# Shaping an antibody Fv against a MaoC family dehydratase

The target is a MaoC family dehydratase from Rummeliibacillus.

Target sequence: MKKFITAEEILHYAKISKDNASIHIDKRAAQNAGFERPIVHGMYLMGFAQSIYLKAHPHQWIRQYEMRFLHSLLVDQEIELDFDVQENFVQVCCSTLGQQSIALGTFYVKEWDS

Starting Fv, with each chain numbered sequentially: VH: EVQLQQSGTVLARPGTSVKMSCKASGYEFTRGSIHWVKQRPGQGLEWIGSIDPSNGKTNYKQKFKGKAKLTAVTSASTAYMEVNSLTNEDSAVYYCTRQNVFGLFDYWGQGTLVTVSA VL: DIQMTQTTSSLSASLGDRVTIGCRASQDIKNRLNWYQQKPDGAVRLLIYYSDVLESGVPSRFSGSGSGTHFSLTISNLEQEDIGTYFCHQSRNSRSTFGSGTKLEIK

Here is the predicted structure of the unmutated complex.
């Protein structure tokens, strides 16, 4: 599935989460760190991937979740989430349209019994 | 430190069976699958199958169904592969490898050489 | 099953050279292409995963590239310890498949 992540979404996330590091919100601070634009929070990606998966699987819950962050992601950029569903776990790869891997995640899932 | 220690070299006659072992240490054995890979002399790697130690569930490449049998003993942190009805085509090095939480084969055993000769 | 092809079976190069090893998949595997090194003693280790991500502890002279069906492994500034056989592996689905391998020798 594809998602365009806007700078506005990241500014709102920074405020709510209280992770206001300037590299995420200030273009000049990002440029001083070597990025064309501010970068997306790793935790935003982690939460977004979880939200998309659970929305499609309303009878499941996540008992364990691990994510490895491989590359920084600029704001105002499209990503693709690719979910590989296994029996007891789900793997997700977050990539740019150029197929660069941004993050890898693994969800360990359980079904609701009641 | 993750390690997979495999059993030693086997010399076998055609028509017999061999059972080899793969002892895991340095991680929770029931977390992730153990995979087995065949390599004939001068050839590449061929996936045989896998076992999930947590529930004993196996998957096999079609040509190895009925030929190879995968088992695991969780109390010993050891996976086993038995190859039956040995022929010269079964002469190979057999590797065990761990599939990590990201689906990758990050640790390999040292291999078990099986030689089948008349 | 997805077939993995390494057309070069062996390669000879000098210390300090840049070497490139290719791998092709029979269908689109996106970035689910991994590289393994087999040392002459038979020891196998993971080098690169998801086409271009370097495994921890692997020297930075190793790099990978490609997506879809065409992939490559590059070794810059070749060293004596790089002798061995290099295998590509697709992890797009649960039925793992490997390339036939490329043996690297140093003159």
């Amino acid at each position: 599935m594809k998602k365009f992540i806007t700078a506005e979404e990241i500014l709102h996330y920074a405020k709510i989460s209280k992770d206001n590091a300037s590299i995420h919100i200030d273009k000049r601070a990002a440029q001083n760190a070597g990025f064309e634009r501010p970068i997306v929070h790793g935790m935003y990606l982690m939460g977004f991937a979880q939200s998309i998966y659970l929305k499609a699987h309303p009878h499941q819950w996540i008992r364990q979740y691990e994510m490895r962050f491989l590359h920084s992601l600029l704001v105002d950029q499209e990503i693709e989430l690719d979910f590989d569903v296994q029996e007891n776990f789900v793997q997700v790869c977050c990539s740019t349209l150029g197929q660069q891997s941004i993050a890898l995640g693994t969800f360990y899932v359980k079904e609701w019994d009641s | 430190e993750v390690q997979l220690q495999q059993s030693g070299t086997v010399l076998a006659r055609p028509g017999t069976s061999v059972k080899m072992s793969c002892k895991a240490s340095g991680y929770e054995f029931t977390r992730g699958s153990i995979h087995w890979v065949k390599q004939r002399p001068g050839q590449g790697l061929e996936w045989i199958g896998s076992i999930d130690p947590s529930n004993g569930k196996t998957n096999y490449k079609q040509k190895f169904k009925g030929k190879a049998k995968l088992t695991a003993v969780t109390s010993a942190s050891t996976a086993y592969m038995e190859v039956n009805s040995l022929t010269n085509e079964d002469s190979a090095v057999y590797y065990c490898t761990r599939q990590n939480v990201f689906g990758l084969f990050d640790y390999w055993g040292q291999g078990t050489l099986v030689t089948v000769s008349a | 099953d997805i077939q993995m092809t390494q057309t070069t079976s062996s390669l000879s190069a000098s210390l300090g050279d840049r070497v490139t090893i290719g791998c092709r998949a029979s269908q689109d595997i996106k970035n689910r292409l991994n590289w393994y090194q087999q040392k002459p003693d038979g020891a196998v280790r993971l080098l690169i995963y998801y086409s271009d991500v370097l495994e921890s502890g692997v020297p930075s002279r190793f790099s990978g590239s490609g997506s879809g069906t065409h992939f490559s492994l590059t070794i810059s500034n070749l060293e004596q310890e790089d002798i061995g056989t290099y295998f590509c592996h697709q992890s797009r689905n649960s039925r793992s498949t490997f390339g036939s391998g490329t043996k690297l020798e140093i003159k």

All the structures and binding outcomes described here come from computation, and none has been measured.

## Aromatic contacts and salt bridges

Trial 1 swaps heavy-chain Phe102 to Gly, light-chain Tyr49 to Ser and light-chain Tyr50 to Arg. All three rings rest against target Leu104. Phe102 and Tyr49 also meet target Arg68, and Tyr50 meets target Cys93. The result is a large predicted loss, so the starting Fv remains the working design. The variant cannot be placed reliably, probably because so much aromatic packing disappears at once.

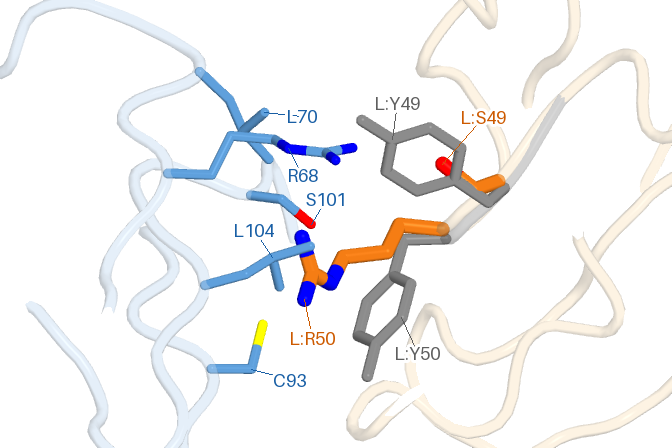
Light-chain Tyr50 to Arg and Tyr49 to Ser, overlaid on the earlier pose near target Arg68, Cys93 and Leu104, with old side chains gray, new ones orange and target residues blue. Only one of the repeated predictions is pictured each time, with dashes for its possible hydrogen bonds; the text follows the consensus of the predictions, so the two can differ.

Trial 2 changes heavy-chain Arg31 to Lys, heavy-chain Lys57 to Ile and light-chain Arg32 to Ile. The originals all form salt bridges with the target: Arg31 with Glu66, Lys57 with Glu87, and Arg32 with Asp82 and Asp84. The swaps are predicted to impair binding severely. No dependable pose emerges, but isoleucine cannot pair with a carboxylate, which suggests a cause.

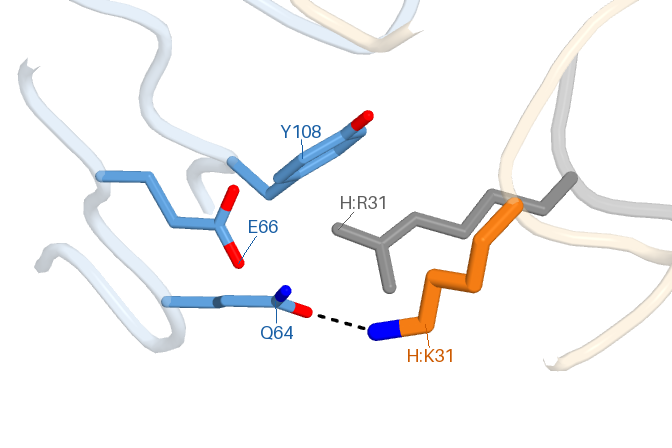
Heavy-chain Arg31 to Lys beside target Gln64, Glu66 and Tyr108.

Trial 3 combines heavy-chain Arg31 to Lys, heavy-chain Phe102 to Leu and light-chain Arg32 to Thr, altering the contacts with target Glu66, Leu104 and the two aspartates. A large predicted loss follows, with the pose uncertain. Lysine and leucine are fairly conservative choices, whereas threonine gives up both charge and reach, though blame cannot be assigned to one swap.

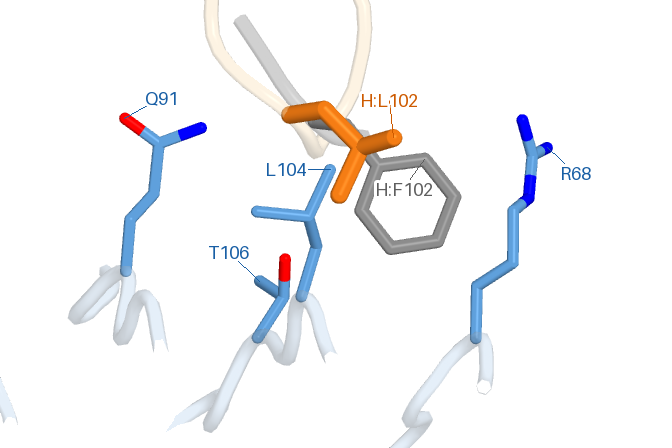
Heavy-chain Phe102 to Leu among target Arg68, Gln91, Leu104 and Thr106.

In trial 4, heavy-chain Gly103, which grazes target Gln91, goes to Ile. Light-chain Arg32 goes to Glu and Arg92 to Phe, both having bridged to target Asp82 and Asp84. This is predicted to diminish binding greatly. The contacts are unresolved, but the target aspartates would lose their arginine partners and face a repelling charge.

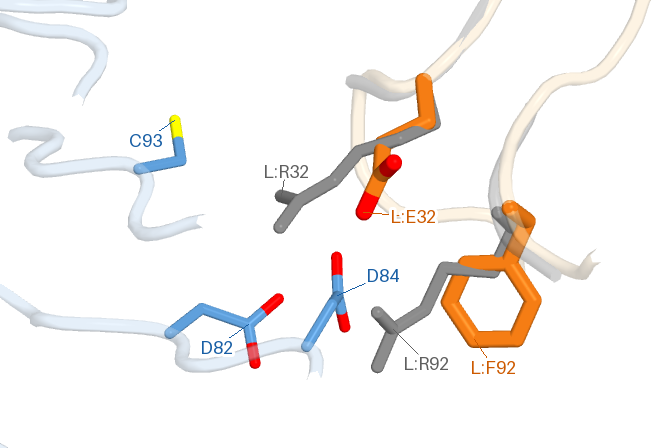
Light-chain Arg32 to Glu and Arg92 to Phe, overlaid on the earlier pose near target Asp82 and Asp84.

Trial 5 swaps heavy-chain Arg31, the partner of target Glu66, to Thr, and light-chain Arg92, a partner of the target aspartates, to Tyr. The predicted loss is large and the placement unclear. Both new residues can hydrogen-bond, but that apparently does not replace charge pairing.

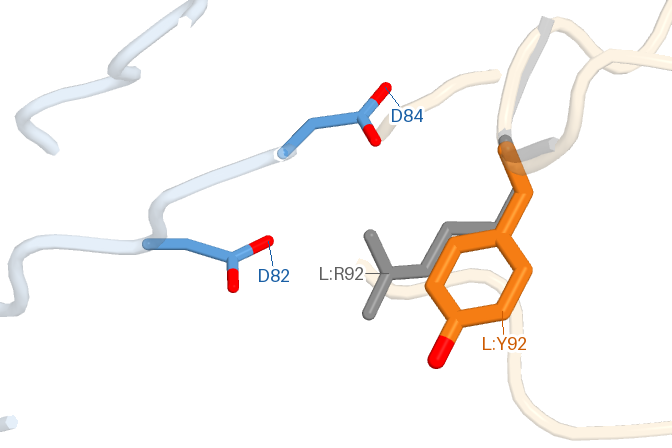
Light-chain Arg92 to Tyr beside target Asp82 and Asp84.

Trial 6 makes the light-chain swaps Arg32 to Asp, Tyr50 to Glu and Arg92 to Asn. The arginines pair with target Asp82 and Asp84, while the tyrosine covers target Cys93 and Leu104. Together they are predicted to impair binding badly. No trustworthy pose is found, and the new acids plausibly suit neither an acidic patch nor a hydrophobic one.

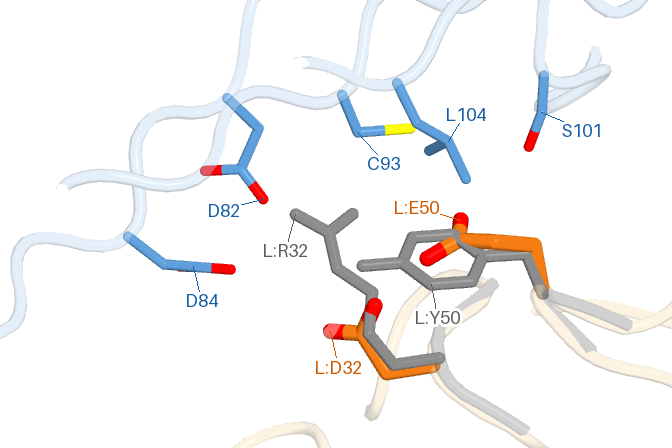
Light-chain Tyr50 to Glu and Arg32 to Asp, overlaid on the earlier pose near target Asp82, Asp84, Cys93 and Leu104.

## The third heavy-chain loop and the light-chain loops

Trial 7 changes heavy-chain Arg31 to Lys, Val101 to Pro and Leu104 to Val. Arg31 bridges to target Glu66, the Val101 backbone hydrogen-bonds to target Thr106, and this leucine has no lasting target contact. The outcome is a predicted loss, with no settled pose. Proline restricts the backbone and lacks an amide hydrogen, so it may disturb the loop's hydrogen bonding.

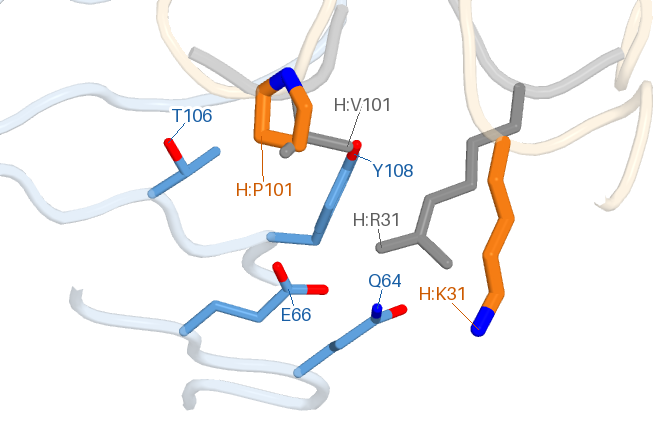
Heavy-chain Val101 to Pro and Arg31 to Lys near target Glu66 and Thr106.

Trial 8 pairs light-chain Lys30 to Val with Tyr50 to Phe. The lysine bridges to target Asp82, and the tyrosine lies against target Cys93 and Leu104. The pair is predicted to diminish binding sharply. Without a reliable structure, the missing charge and the missing hydroxyl are both suspects.

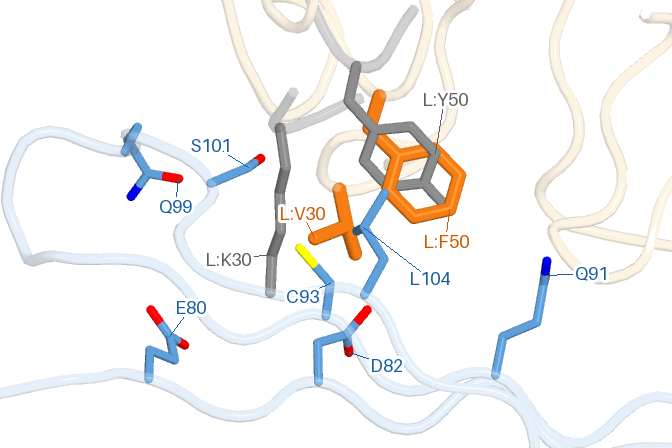
Light-chain Tyr50 to Phe and Lys30 to Val near target Asp82, Gln91, Cys93 and Leu104.

Trial 9 swaps light-chain Lys30 to Trp and Arg92 to Tyr, both partners of target Asp82. It brings a large predicted loss and an undetermined pose. Bulky neutral rings probably leave the target's acids poorly compensated.

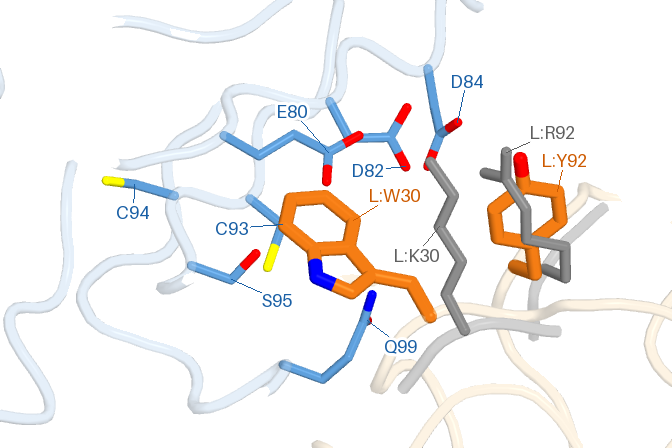
Light-chain Lys30 to Trp and Arg92 to Tyr, overlaid on the earlier pose near target Glu80, Asp82 and Asp84.

Trial 10 changes heavy-chain Leu104 to Ile, light-chain Asp52 to Thr and light-chain Ser91 to Phe, none of which touches the target consistently. The swaps are predicted to boost binding greatly, and all three enter the working design. The new residues make no steady contact either. However, heavy-chain Phe102 now also packs against target Glu66 and Met67, and light-chain Arg32 hydrogen-bonds to the target Asp82 backbone, while light-chain Lys30 loses its bridge to Asp82. The benefit may come indirectly, through better-positioned loops.

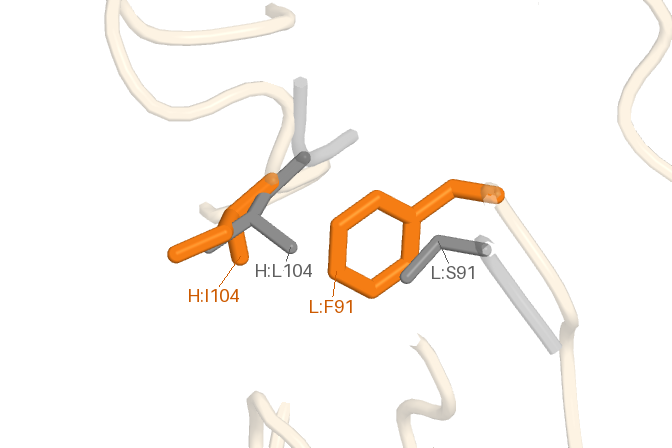
Heavy-chain Leu104 to Ile and light-chain Ser91 to Phe, with no target residue near enough to draw.

Trial 11 swaps heavy-chain Phe102 to Trp, heavy-chain Ile104 back to Leu and light-chain Arg92 to Lys. Phe102 spans target Glu66 to Arg68, Leu104 and Gly105, Ile104 makes no regular contact, and Arg92 bridges both target aspartates. The combination is predicted to impair binding. Tryptophan keeps most of the packing, but lysine only brushes target Asp84, and the heavy-chain Val101 backbone loses a hydrogen bond to target Gln91. Positive charge alone may not replace arginine's reach and broad tip.

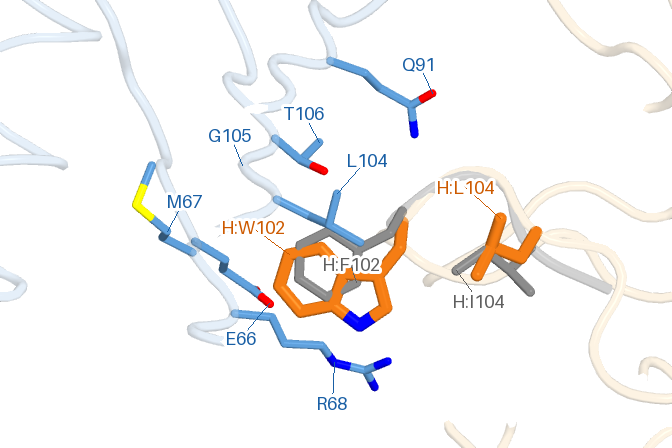
Heavy-chain Phe102 to Trp and Ile104 to Leu near target Glu66, Met67, Arg68 and Leu104.

Trial 12 changes heavy-chain Asn100, which skims target Arg68, to Gln, and light-chain Tyr50, which covers target Cys93 and Leu104, to Ile. This gives a predicted loss. The Fv shifts, Ile50 retains only target Leu104, and Gln100 makes glancing contacts. Heavy-chain Asp52 finds a salt bridge with target Arg63, but that apparently fails to offset the lost backbone hydrogen bonds from heavy-chain Val101 to target Gln91 and Thr106.

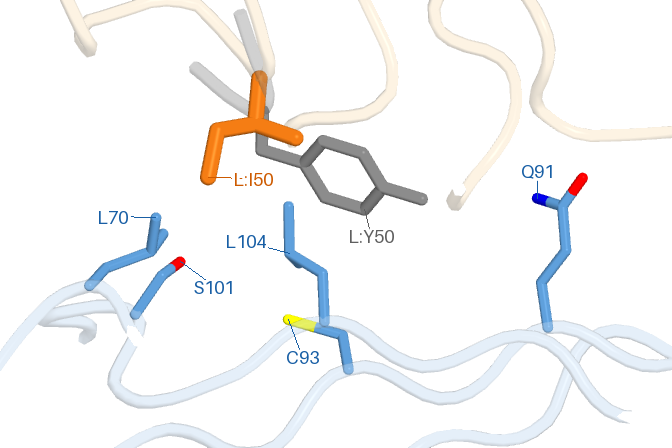
Light-chain Tyr50 to Ile near target Gln91, Cys93, Ser101 and Leu104.

Trial 13 swaps heavy-chain Phe102 to Lys, along with light-chain Arg32 to Gly, Tyr49 to Phe and Val53 to Ile. On the target, Phe102 and Tyr49 engage Arg68 and Leu104, Arg32 holds the aspartates, and Val53 touches Leu70. The predicted loss is large. In a shifted pose, Lys102 sits near the like charge of target Arg68, Gly32 has no stable contact, and Phe49 no longer hydrogen-bonds to Arg68, which Ile53 now packs against. Repulsion and lost anchoring probably both contribute.

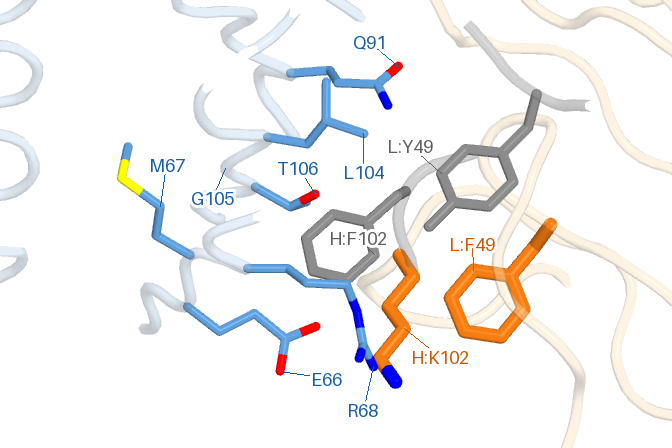
Heavy-chain Phe102 to Lys and light-chain Tyr49 to Phe near target Glu66, Arg68 and Leu104.

## Around target Ser101, Gln86 and the aspartates

Trial 14 makes the light-chain swaps Asn31 to Leu and Val53 to Ala. The asparagine hydrogen-bonds to target Ser101, and the valine rests on target Leu70. They are predicted to improve binding, and both join the working design. Leu31 packs against target Cys93 and Ser101, while Ala53 touches the target only lightly. The light-chain Tyr50 backbone now hydrogen-bonds to target Ser101, and light-chain Arg32 to the target Gln91 backbone. Added nonpolar packing, with Ser101 still given a polar partner, may explain the gain.

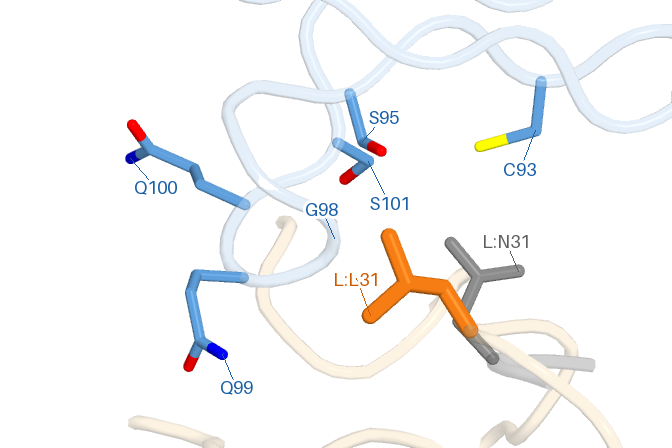
Light-chain Asn31 to Leu near target Cys93, Gly98, Gln99 and Ser101.

Trial 15 changes heavy-chain Ser33 to Phe, Asp52 to Asn and Phe105 to Leu, plus light-chain Ser94 to Phe. Only Ser94 has a steady contact, a hydrogen bond to target Gln86. The result is a predicted gain, and all four are carried forward. Phe33 packs against target Gln86 and Glu87, and Phe94 against target Asp84, Val85, Gln86 and Gln91. Asn52 and nearby heavy-chain Asn55 hydrogen-bond to target Glu87, while Leu105 makes no lasting contact. The rings probably fill space that the serines left open, and an amide should suit Glu87 better than another acid.

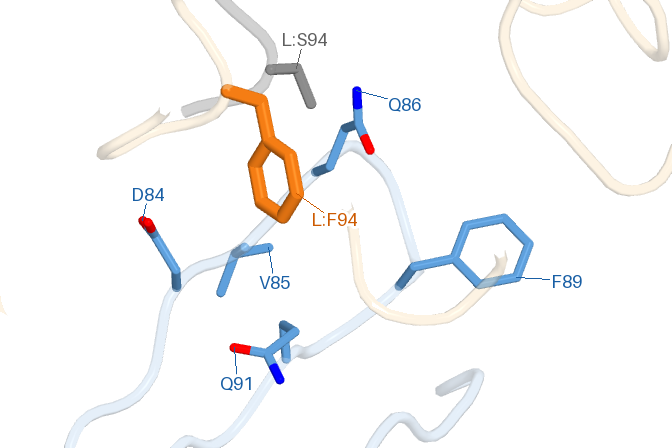
Light-chain Ser94 to Phe near target Asp84, Val85, Gln86 and Gln91.

Trial 16 swaps heavy-chain Ile104, now just touching target Leu104, to Phe, and light-chain Arg92, bridged to target Asp82, to Asn. Predicted binding diminishes markedly. Phe104 does pack against the target leucine, but Asn92 merely grazes target Asp84. Light-chain Lys30 switches from target Glu80 to Asp82, and light-chain Leu31 leaves target Cys93. Losing the arginine is a likely cause, as every trial that replaces it shows a predicted loss.

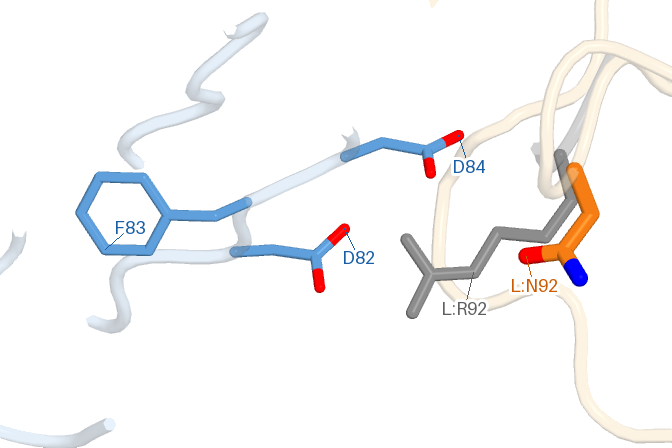
Light-chain Arg92 to Asn beside target Asp82, Phe83 and Asp84.

Trial 17 changes heavy-chain Phe33, lying on target Gln86 and Glu87, to Pro, and light-chain Asn93, whose backbone hydrogen-bonds to target Asp84, to Ser. A large predicted loss results. Neither replacement keeps a steady contact. Heavy-chain Asn52 and Asn55 also lose their hydrogen bonds to target Glu87, although heavy-chain Lys57 gains a bridge to it. The ring may help hold this polar network together.

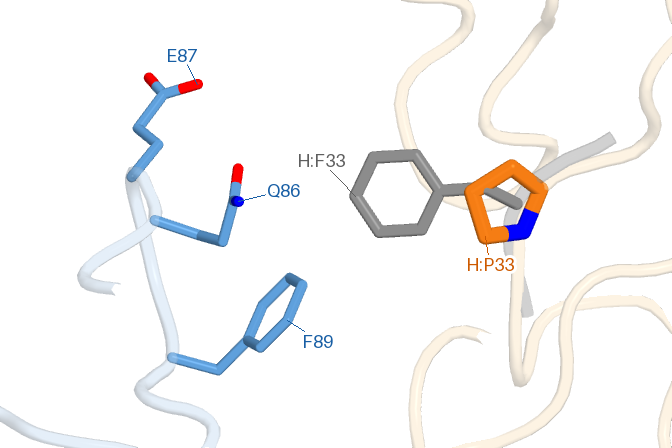
Heavy-chain Phe33 to Pro near target Gln86, Glu87 and Phe89.

Trial 18 swaps heavy-chain Phe33 to Leu and light-chain Tyr50, Phe91 and Phe94 each to Trp. On the target, Phe33 covers Gln86 and Glu87, Tyr50 packs and hydrogen-bonds to Gln91 and Ser101, Phe91 skims Asp84, and Phe94 spans Asp84 to Gln86 and Gln91. The set is predicted to impair binding heavily. Leu33 loses contact, and Trp50 packs without tyrosine's hydrogen bonds. Trp91 reaches target Gln86 and Gln91, while Trp94 hydrogen-bonds to target Asp84 but packs only against Gln86. Extra bulk seems a poor substitute for fit.

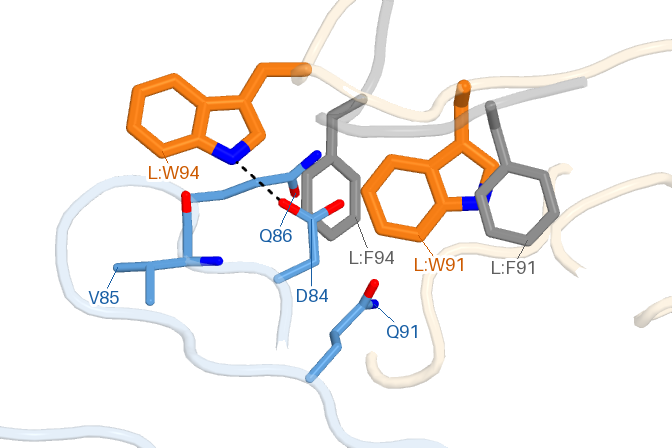
Light-chain Phe94 to Trp and Phe91 to Trp near target Asp84, Val85, Gln86 and Gln91.

## What this target wants from a binder

The best design is the one from trial 15, which also carries the swaps of trials 10 and 14. It shows a large predicted gain over the start, with a confidently modelled interface.

Final Fv: VH: EVQLQQSGTVLARPGTSVKMSCKASGYEFTRGFIHWVKQRPGQGLEWIGSINPSNGKTNYKQKFKGKAKLTAVTSASTAYMEVNSLTNEDSAVYYCTRQNVFGILDYWGQGTLVTVSA VL: DIQMTQTTSSLSASLGDRVTIGCRASQDIKLRLNWYQQKPDGAVRLLIYYSTALESGVPSRFSGSGSGTHFSLTISNLEQEDIGTYFCHQFRNFRSTFGSGTKLEIK

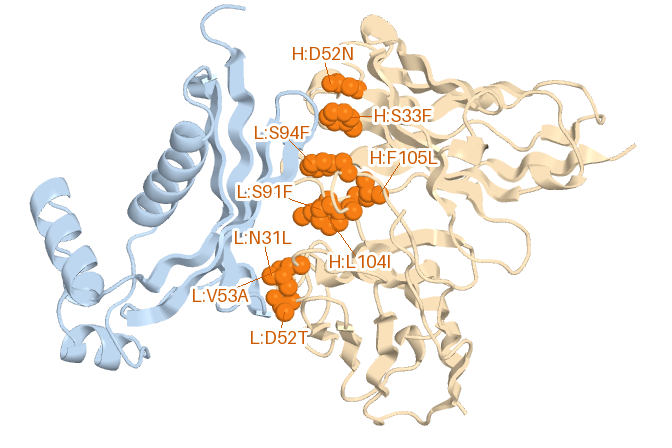
The final complex, with the target pale blue, the binder pale orange and the changed side chains as orange spheres.

Every trial changes several residues together, so these preferences are inferred from patterns.

The predictions favor positive side chains opposite the target's acidic strand residues: light-chain Arg32 and Arg92 at Asp82 and Asp84, light-chain Lys30 near Glu80, and heavy-chain Arg31 at Glu66.

Around target Arg68, Cys93 and Leu104, they favor heavy-chain Phe102 and light-chain Tyr49 and Tyr50, whose hydroxyls add hydrogen bonding to ring packing. Light-chain Leu31 extends this nonpolar cover, and the heavy-chain Val101 backbone ties the loop to target Thr106.

At target Gln86 and Glu87, they favor phenylalanines at heavy-chain 33 and light-chain 94, with neutral hydrogen-bond donors at heavy-chain 52 and 55. Residues with little direct contact, such as heavy-chain Ile104 and light-chain Phe91, may help by supporting the loops.

They disfavor neutral or acidic replacements for the arginines, and even lysine appears only in variants with a predicted loss. The same caution applies to positive charge beside target Arg68, proline at heavy-chain 33 or 101, and shrinking or enlarging rings that already fit.